# Minibinder design against a bacterial mobilisation domain-containing protein

The target was a bacterial mobilisation domain-containing protein from Oscillatoriophycideae.

Target sequence: MPNPENKDKVVSLRFRESELKNLDEQASSVNLSRSAYITRKLQGLPVLPARVPPVNWEAYRELGGISAQLSALGNNINQIAKVLNTAKQQGQPLPPSLPSPDSLIEAISLIEQLQPTIKQIRLELSGVNSVTCE

Starting binder: SRRARRLRRIRRRLKRARPHLSPKAQKPADALIGIIVIALAAAGDDFGDDFGDDDFDDDERRLYRAAKEGRKEKIDPRMVLLAALLLAAL

This is the structural model for those sequences.
């Protein structure tokens, strides 16, 4: 197993004065050193946008967990709805205490409407929207 | 109470991040914060035992009280259902 490598290699690069200022401004806007910013960009790791502090990774992870848990709940509700629809089509009387299939469909629809909201926030927290993608 | 603590933590992190989001993402963040506030009211916990834990702004406090008192004319019923679903998922 190779040891975790120290950052002990030095590479010399030439920049125009304006290029170096721009690089340093970009790095400082996300609270990274010049070297850390360059390394993260080269490795393809996410770099938070200038207006999103690094602590937002915690919100990003929490929202991801919530999204997964809502999807699991939606799947469970969908399976219940299928069982109730099958029983209804076969003419079985349903206990009146059970939720109606329409109310289960509404719950699934609301979960599906919330998921894009969570995804949009997560993309902003991760910095993907600061990259020009069309 | 575990769900309530998790919800408070998520709300706090969203509020901290909100000013740094683009305007396009701020509205969705506010909607999600509102759902969490309703879920906290439904969870039955008081505002934190230490006042430093819950720094609701005026809009959040109004929403929390409306949800606690069951004043449905002040609350979108879809948000109430989403809050219940969020609690059920956690």

All structures and binding changes here came from a computational model's assessment of predicted interfaces, and none was measured.

## Helix 1 and the target's Asn56 and Glu62

Step 1 was H20Q, in the binder's helix 1, where His20 had no stable contact with the target. The edit was predicted to improve binding, and the variant became the current lead. Gln20 hydrogen-bonded to the target's Asn56, so its flexible amide probably reached a partner that the histidine ring had missed.

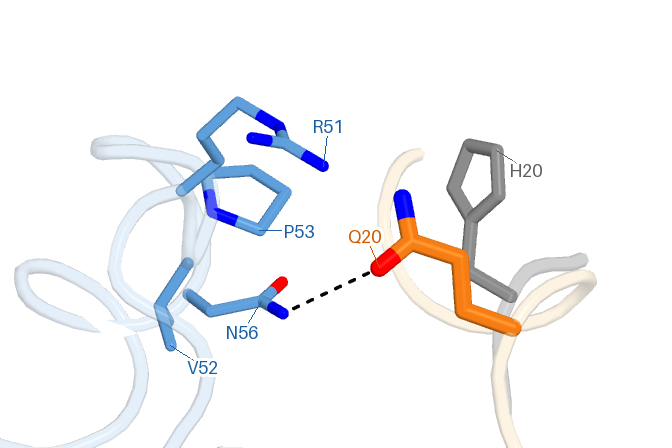
H20Q near the target's Pro53 and Asn56, with the old side chain gray, the new one orange and target residues blue. The close-ups each come from a single predicted structure, whose polar contacts are dashed; the text counts only contacts that most of the models share.

Step 2 combined I10T+I36L+A83G+A84K. Ile10 had rested against the target's Glu62 and Ile66, while the other three made no lasting contact. Computed binding went up, and all four edits joined H20Q in the current lead. Thr10 hydrogen-bonded to Glu62, and the binder's Leu32 gained contact with the target's Leu63. A hydroxyl plausibly suited the acidic neighbor better than a hydrocarbon did, but no edit was tested alone.

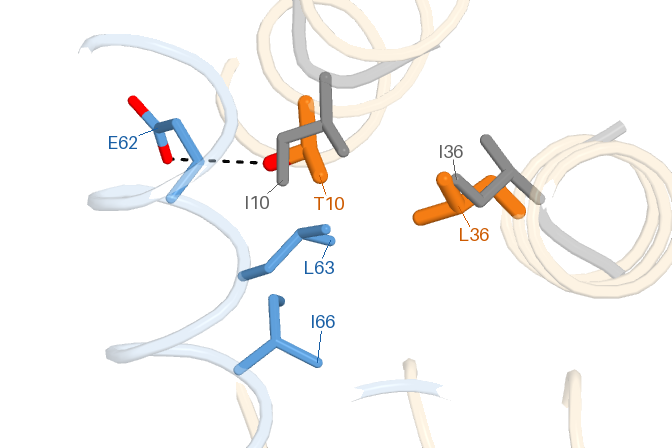
I10T and I36L, shown with the target's Glu62, Leu63 and Ile66.

## The hydrophobic face and the loop before helix 4

Step 3 made L32F+L81Y+L86F+A88G. On the target, Leu32 had touched Leu63 and Ile121, Leu81 had met Glu106 and Leu110, Leu86 had met Ile66 and Leu70, and Ala88 had grazed Leu73. The variant was far less likely to bind, by the model, which could not place it reliably. Three aromatic rings may have crowded the interface, or glycine may have loosened helix 4.

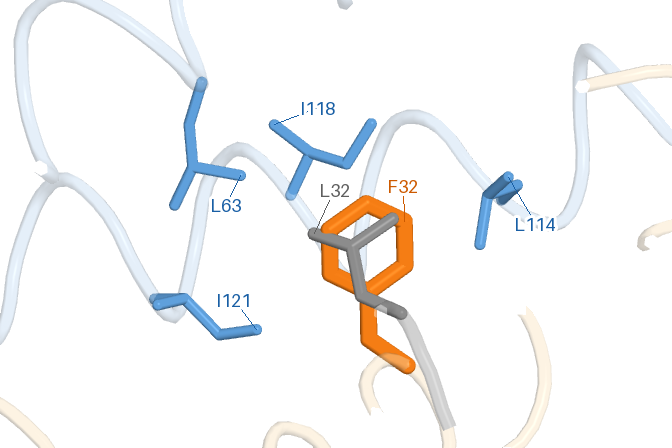
L32F among the target's Leu63, Leu114, Ile118 and Ile121.

Step 4, K74E, reversed the charge of a binder loop residue with no persistent target contact. It was predicted to be neutral and was not kept. Glu74 also stayed clear of the target, which probably explained why its charge mattered so little.

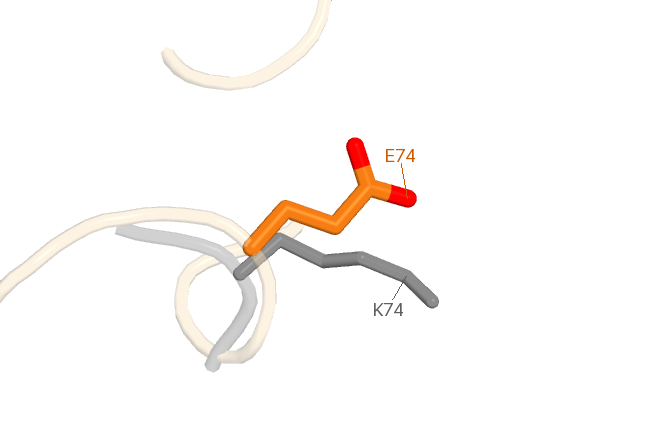
K74E, with no target residue near enough to be drawn.

Step 5 was L82V, in helix 4, where Leu82 had lain against the target's Leu110 and Leu114. Computed binding fell sharply. Val82 retained Leu110 but lost Leu114. The binder's Ile35 also lost Leu114, and its Ala89 lost a backbone hydrogen bond to the target's Gln69. The shorter, beta-branched valine likely underfilled this patch and shifted the surrounding interface.

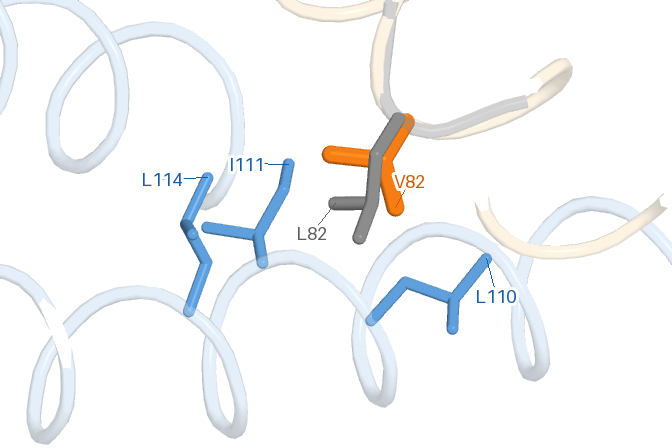
L82V beside the target's Leu110, Ile111 and Leu114.

Step 6 introduced L14M+A25D+L81F+L90A. Leu14 had only brushed the target's Ala59, Leu63 and Ile121. Ala25 had contacted the target's Glu124, Leu81 its Glu106 and Leu110, and Leu90 its Ile66 and Gln69. The set was predicted to be strongly deleterious, and no dependable complex emerged. Asp25 may have repelled Glu124, though the ring at 81 or the truncation at 90 could also have contributed.

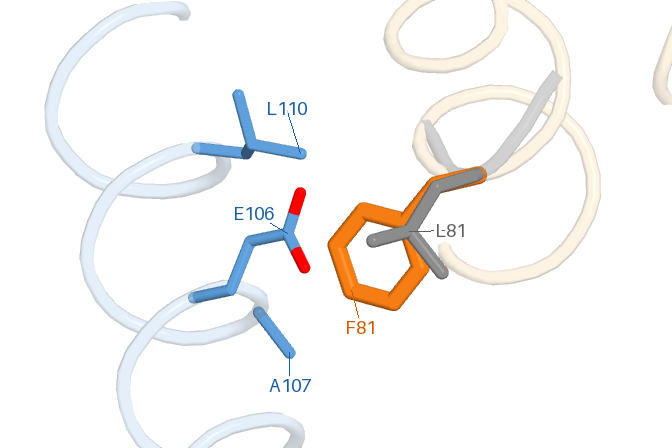
L81F laid onto the current lead's pose, near the target's Glu106, Ala107 and Leu110.

## The acidic patch and the polar rim

Step 7 was R6E+R13L+L21F+L82D. Arg6 had hydrogen-bonded to the target's Gln69, and Arg13 had formed salt bridges with its Glu58 and Glu62. Leu21 had touched the target's Leu125, and Leu82 its Leu110 and Leu114. The variant underperformed badly in silico. Glu6 had no steady partner, Leu13 could not form the salt bridges, and Asp82 hardly reached the leucines. Phe21 widened its contacts to the target's Ile121 and Glu124. Given step 5, replacing Leu82 with a short, charged residue was a likely contributor.

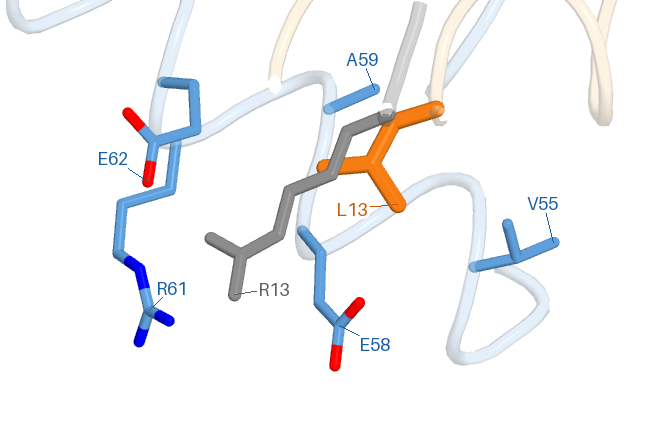
R13L with the target's Glu58, Ala59, Arg61 and Glu62.

Step 8 brought T10H+S22H+I35M+A89H. Thr10 and Ser22 had hydrogen-bonded to the target's Glu62 and Glu124, respectively, and Ile35 had touched its Leu114. Ala89 had nestled against the target's Gln69, Leu70 and Leu73. The edits were predicted to impair binding severely, leaving the binder's placement uncertain. Histidine may have been too bulky for sites that had held small residues, but the individual effects could not be separated.

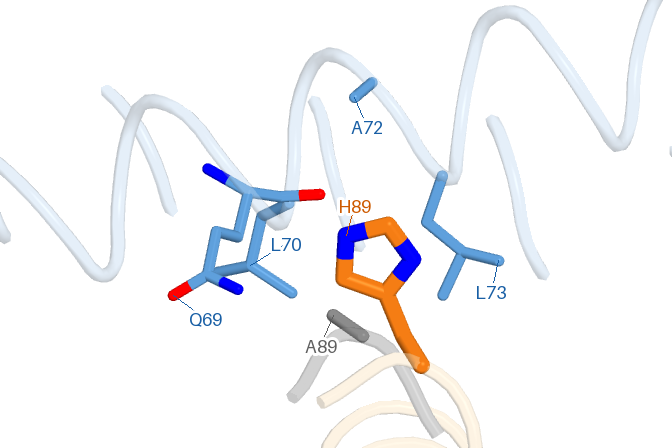
A89H overlaid on the current lead's pose, by the target's Gln69, Leu70 and Leu73.

Step 9 was P28L, in helix 2, where Pro28 had skimmed the target's Thr117, Gln120 and Ile121. Computed binding stayed about level, and the current lead was retained. Leu28 made fuller contact with the same residues. Added contact on this partly polar edge apparently counted for little.

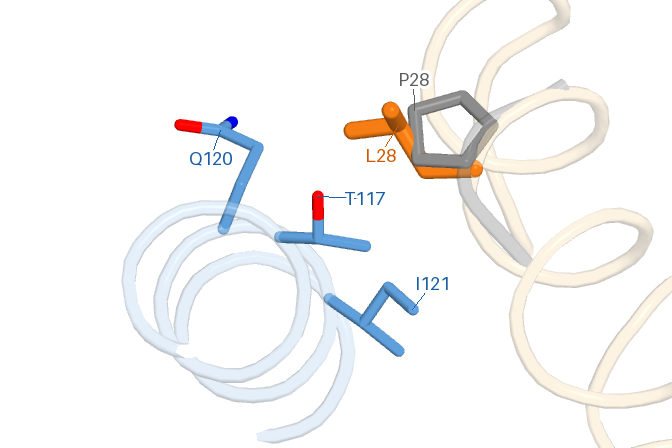
P28L next to the target's Thr117, Gln120 and Ile121.

Step 10 combined R6E+A25R+L32K+A89G. On the target, Arg6 had engaged Gln69, Ala25 had touched Glu124, Leu32 had met Leu63 and Ile121, and Ala89 had sat against Gln69, Leu70 and Leu73. The model rated this variant much less likely to bind and found no trustworthy arrangement for it. Burying Lys32 among hydrocarbons was one plausible cost. Both charges at position 25 had now appeared in poorly rated variants, so size might have mattered there, though neither was isolated.

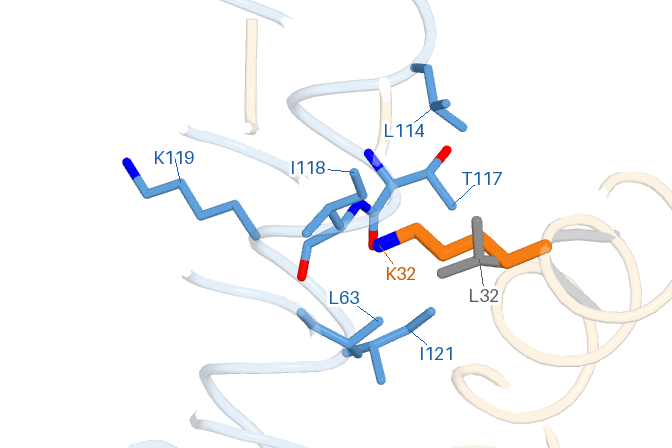
L32K superposed on the current lead's pose, with the target's Leu63, Leu114, Ile118 and Ile121.

Step 11 was R13S. Besides forming salt bridges with the target's Glu58 and Glu62, Arg13 had touched its Ala59 and lain near its positively charged Arg61. The edit was predicted to be neutral and was set aside. Ser13 kept contact with Glu58 and Ala59, and the binder's Arg9 gained contact with Glu58. Relief of repulsion from Arg61 may have offset the lost salt bridges. Their loss alone therefore seemed unlikely to explain step 7.

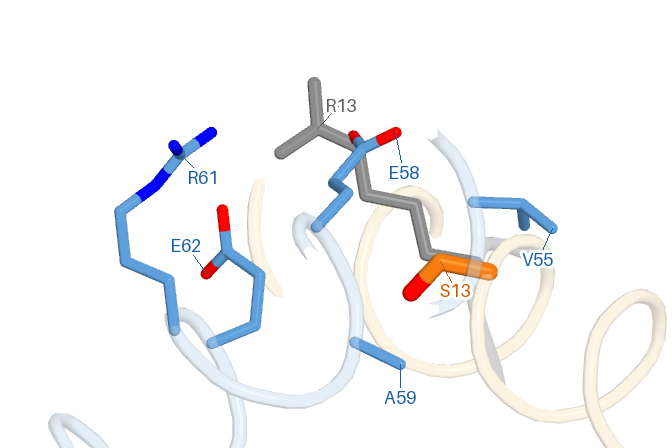
R13S facing the target's Glu58, Ala59, Arg61 and Glu62.

## Helix 4 and the flanking contacts

Step 12 made K24R+L81I+L82E+L85A. Lys24 had formed a backbone hydrogen bond with the target's Gln120. Leu81 had touched the target's Glu106 and Leu110, Leu82 its Leu110 and Leu114, and Leu85 its Leu73, Ala107 and Ile111. Computed binding dropped steeply. Arg24 lost the hydrogen bond, Ile81 kept only Leu110, Glu82 kept only Leu114, and Ala85 scarcely reached the target. Stripping hydrophobic bulk from 82 and 85 was the likeliest cause.

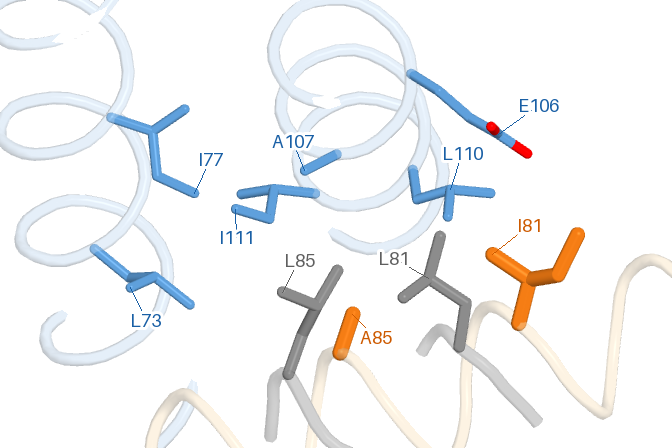
L85A and L81I with the target's Leu73, Glu106, Ala107, Leu110 and Ile111.

Step 13 was R16N+L21F+R78E+L85F. The old residues had contacted, in order, the target's Val55, its Leu125, its Leu110, and its Leu73, Ala107 and Ile111. The combination was predicted to impair binding. Asn16 lost Val55, whereas Phe21 broadened its contacts and Glu78 and Phe85 kept their predecessors' partners. The binder's Arg6 and Arg9 lost their bonds to the target's Gln69 and Glu62. A slight displacement of helix 1 may have been responsible, but it could not be traced to one edit.

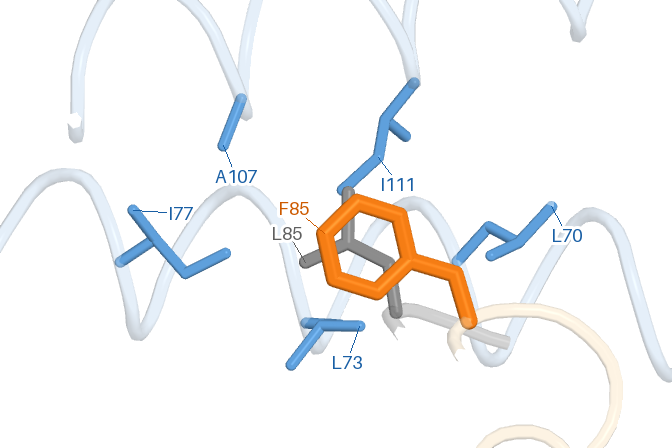
L85F near the target's Leu70, Leu73, Ala107 and Ile111.

Step 14 introduced Q20S+L32M+A89T+L90W. In the current lead, Gln20 only grazed the target's Asn56. Leu32 had contacted the target's Leu63 and Ile121, Ala89 its Gln69, Leu70 and Leu73, and Leu90 its Ile66 and Gln69. The variant underperformed in silico. Ser20 hydrogen-bonded to Asn56, and Met32 moved to the target's Ile66, Leu114 and Ile118. Thr89 lost the backbone hydrogen bond to Gln69, and both Trp90 and the binder's Arg6 lost touch with that residue. Larger side chains at 89 and 90 may have disturbed this end of the interface.

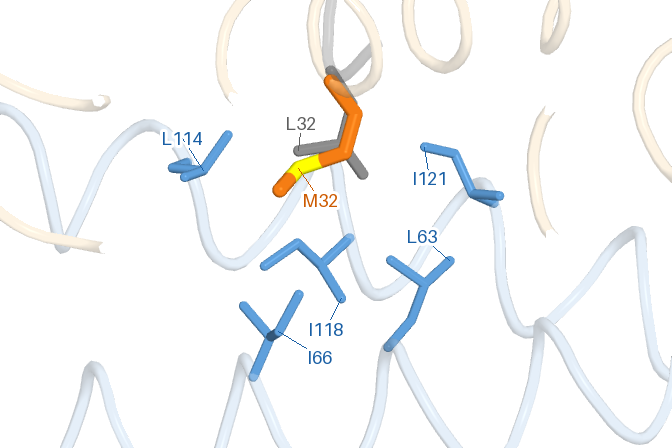
L32M amid the target's Leu63, Ile66, Leu114, Ile118 and Ile121.

Step 15 was S22Y+A25E+P28I+A89Y. Ser22 and Ala25 had engaged the target's Glu124, Pro28 had lightly touched its Thr117, Gln120 and Ile121, and Ala89 had fitted against its Gln69, Leu70 and Leu73. The set was predicted to be highly deleterious, and the model did not settle on a binding mode. Tyrosine could have crowded either small site, and Glu25 would have faced a like charge. Ile28 was a weaker suspect, since leucine had been tolerated there.

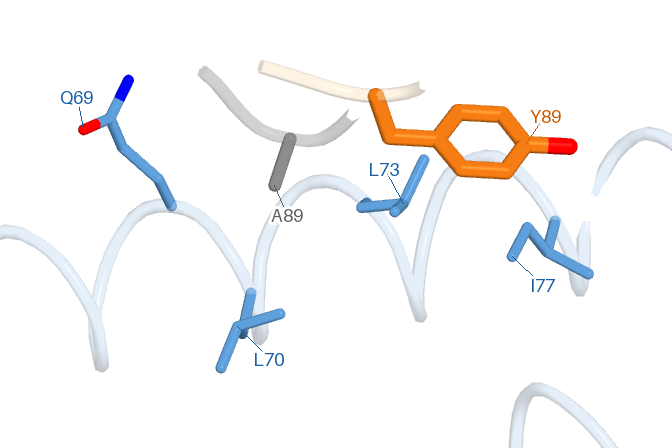
A89Y placed on the current lead's pose, beside the target's Gln69, Leu70, Leu73 and Ile77.

Step 16 combined R16M+A29F+L81I+L90M. On the target, Arg16 had touched Val55, Ala29 had met Ile121, Leu81 had met Glu106 and Leu110, and Leu90 had met Ile66 and Gln69. Computed binding hardly moved, and the edits were not carried forward. Met16 and Phe29 kept the same partners, Ile81 retained Leu110, and Met90 merely brushed Gln69. The binder's Leu14 drew closer to the target's Ala59 and Leu63, perhaps compensating. This also suggested that L81I had not driven the drop in step 12.

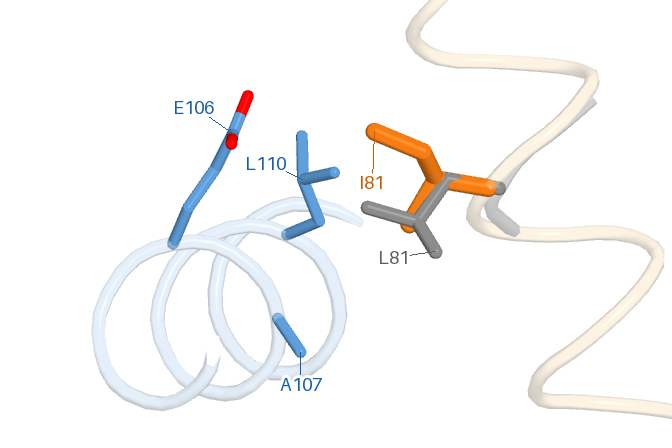
L81I alongside the target's Glu106, Ala107 and Leu110.

## The surfaces around the target's Glu58 and Leu110

Step 17 was R13H, replacing the arginine that had paired with the target's Glu58 and Glu62 near its Arg61. The variant performed on a par with the current lead in silico and was not adopted. His13 touched the target's Glu58, Ala59 and Glu62 and hydrogen-bonded to Glu62. As with serine, losing both attraction and repulsion may have left little net change.

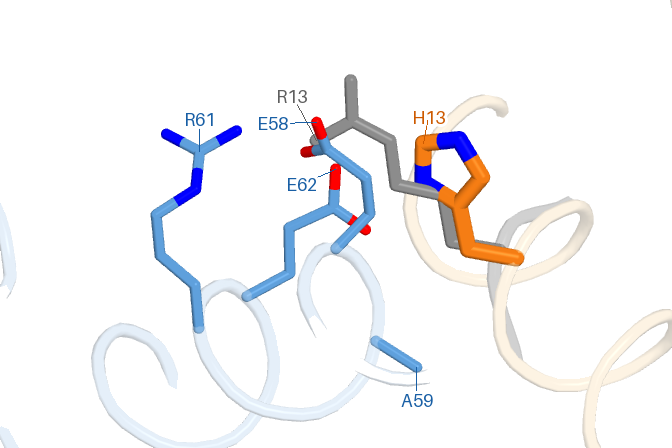
R13H beside the target's Glu58, Ala59, Arg61 and Glu62.

Step 18 made R6K+R16F+R78L+L82R. Arg6 had hydrogen-bonded to the target's Gln69, Arg16 had touched its Val55, Arg78 its Leu110, and Leu82 its Leu110 and Leu114. Computed binding went down. Lys6 switched to a salt bridge with the target's Glu62, Phe16 kept Val55, and Leu78 made only glancing contact. Arg82 reached both leucines and hydrogen-bonded to the target's Gln113, but the binder's Leu32 and Ile35 lost the target's Leu63 and Leu114, respectively. Arginine's long stem may have partly mimicked leucine, which would fit a milder decline than with valine or the acids.

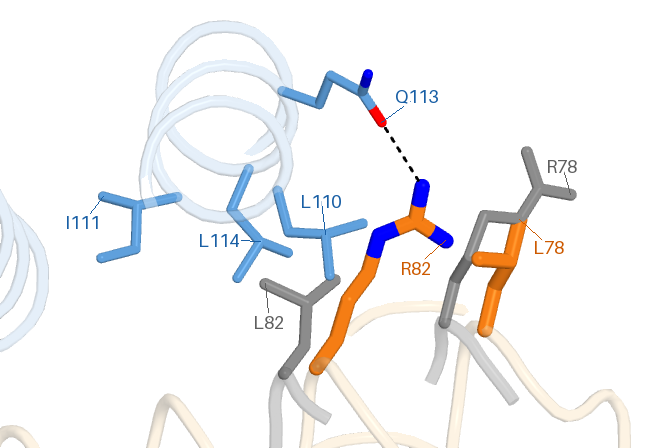
L82R and R78L with the target's Leu110, Ile111, Gln113 and Leu114.

## What the target wants from a binder

The best design was the one from step 2, carrying H20Q+I10T+I36L+A83G+A84K. It had a confidently modelled interface and was predicted to bind better than the start.

Final binder: SRRARRLRRTRRRLKRARPQLSPKAQKPADALIGILVIALAAAGDDFGDDFGDDDFDDDERRLYRAAKEGRKEKIDPRMVLLGKLLLAAL

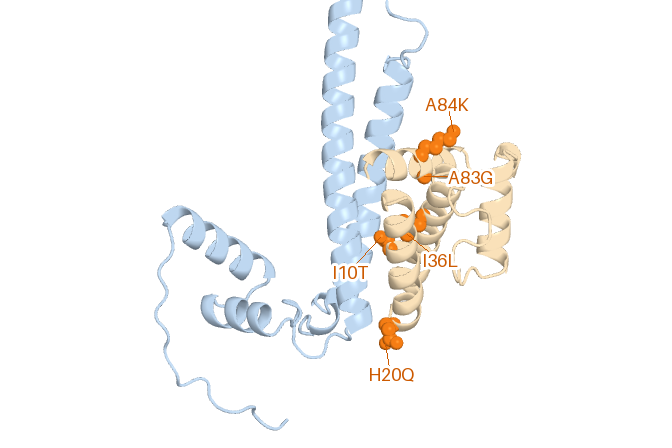
The final complex, with the target pale blue, the binder pale orange and side chains that differ from the start as orange spheres.

The predictions favored an aliphatic binder face against the target's Leu63, Ile66, Leu70, Leu73, Leu110, Ile111, Leu114 and Ile121. The clearest preference was for the binder's Leu82, where even valine alone carried a large predicted cost. Grouped edits gave weaker support for keeping Leu32 and Leu85, leucine or isoleucine at 81, and small residues at 22, 25 and 89. Every variant that altered the binder's Ala25 or Ala89 fared worse.

At the rim, the predictions favored polar partners: the binder's Arg6 for the target's Gln69, Arg9 and Thr10 for its Glu62, and Ser22 for its Glu124. Glutamine at binder position 20 helped predicted binding on its own, although its hydrogen bond to the target's Asn56 did not persist. Binder positions 13, 28 and 74 tolerated the single edits tried, without gain.

The changes to avoid, by these predictions, were shortening or charging the binder's core leucines, crowding its small residues, and assuming that an extra contact would offset a disturbed hydrophobic fit.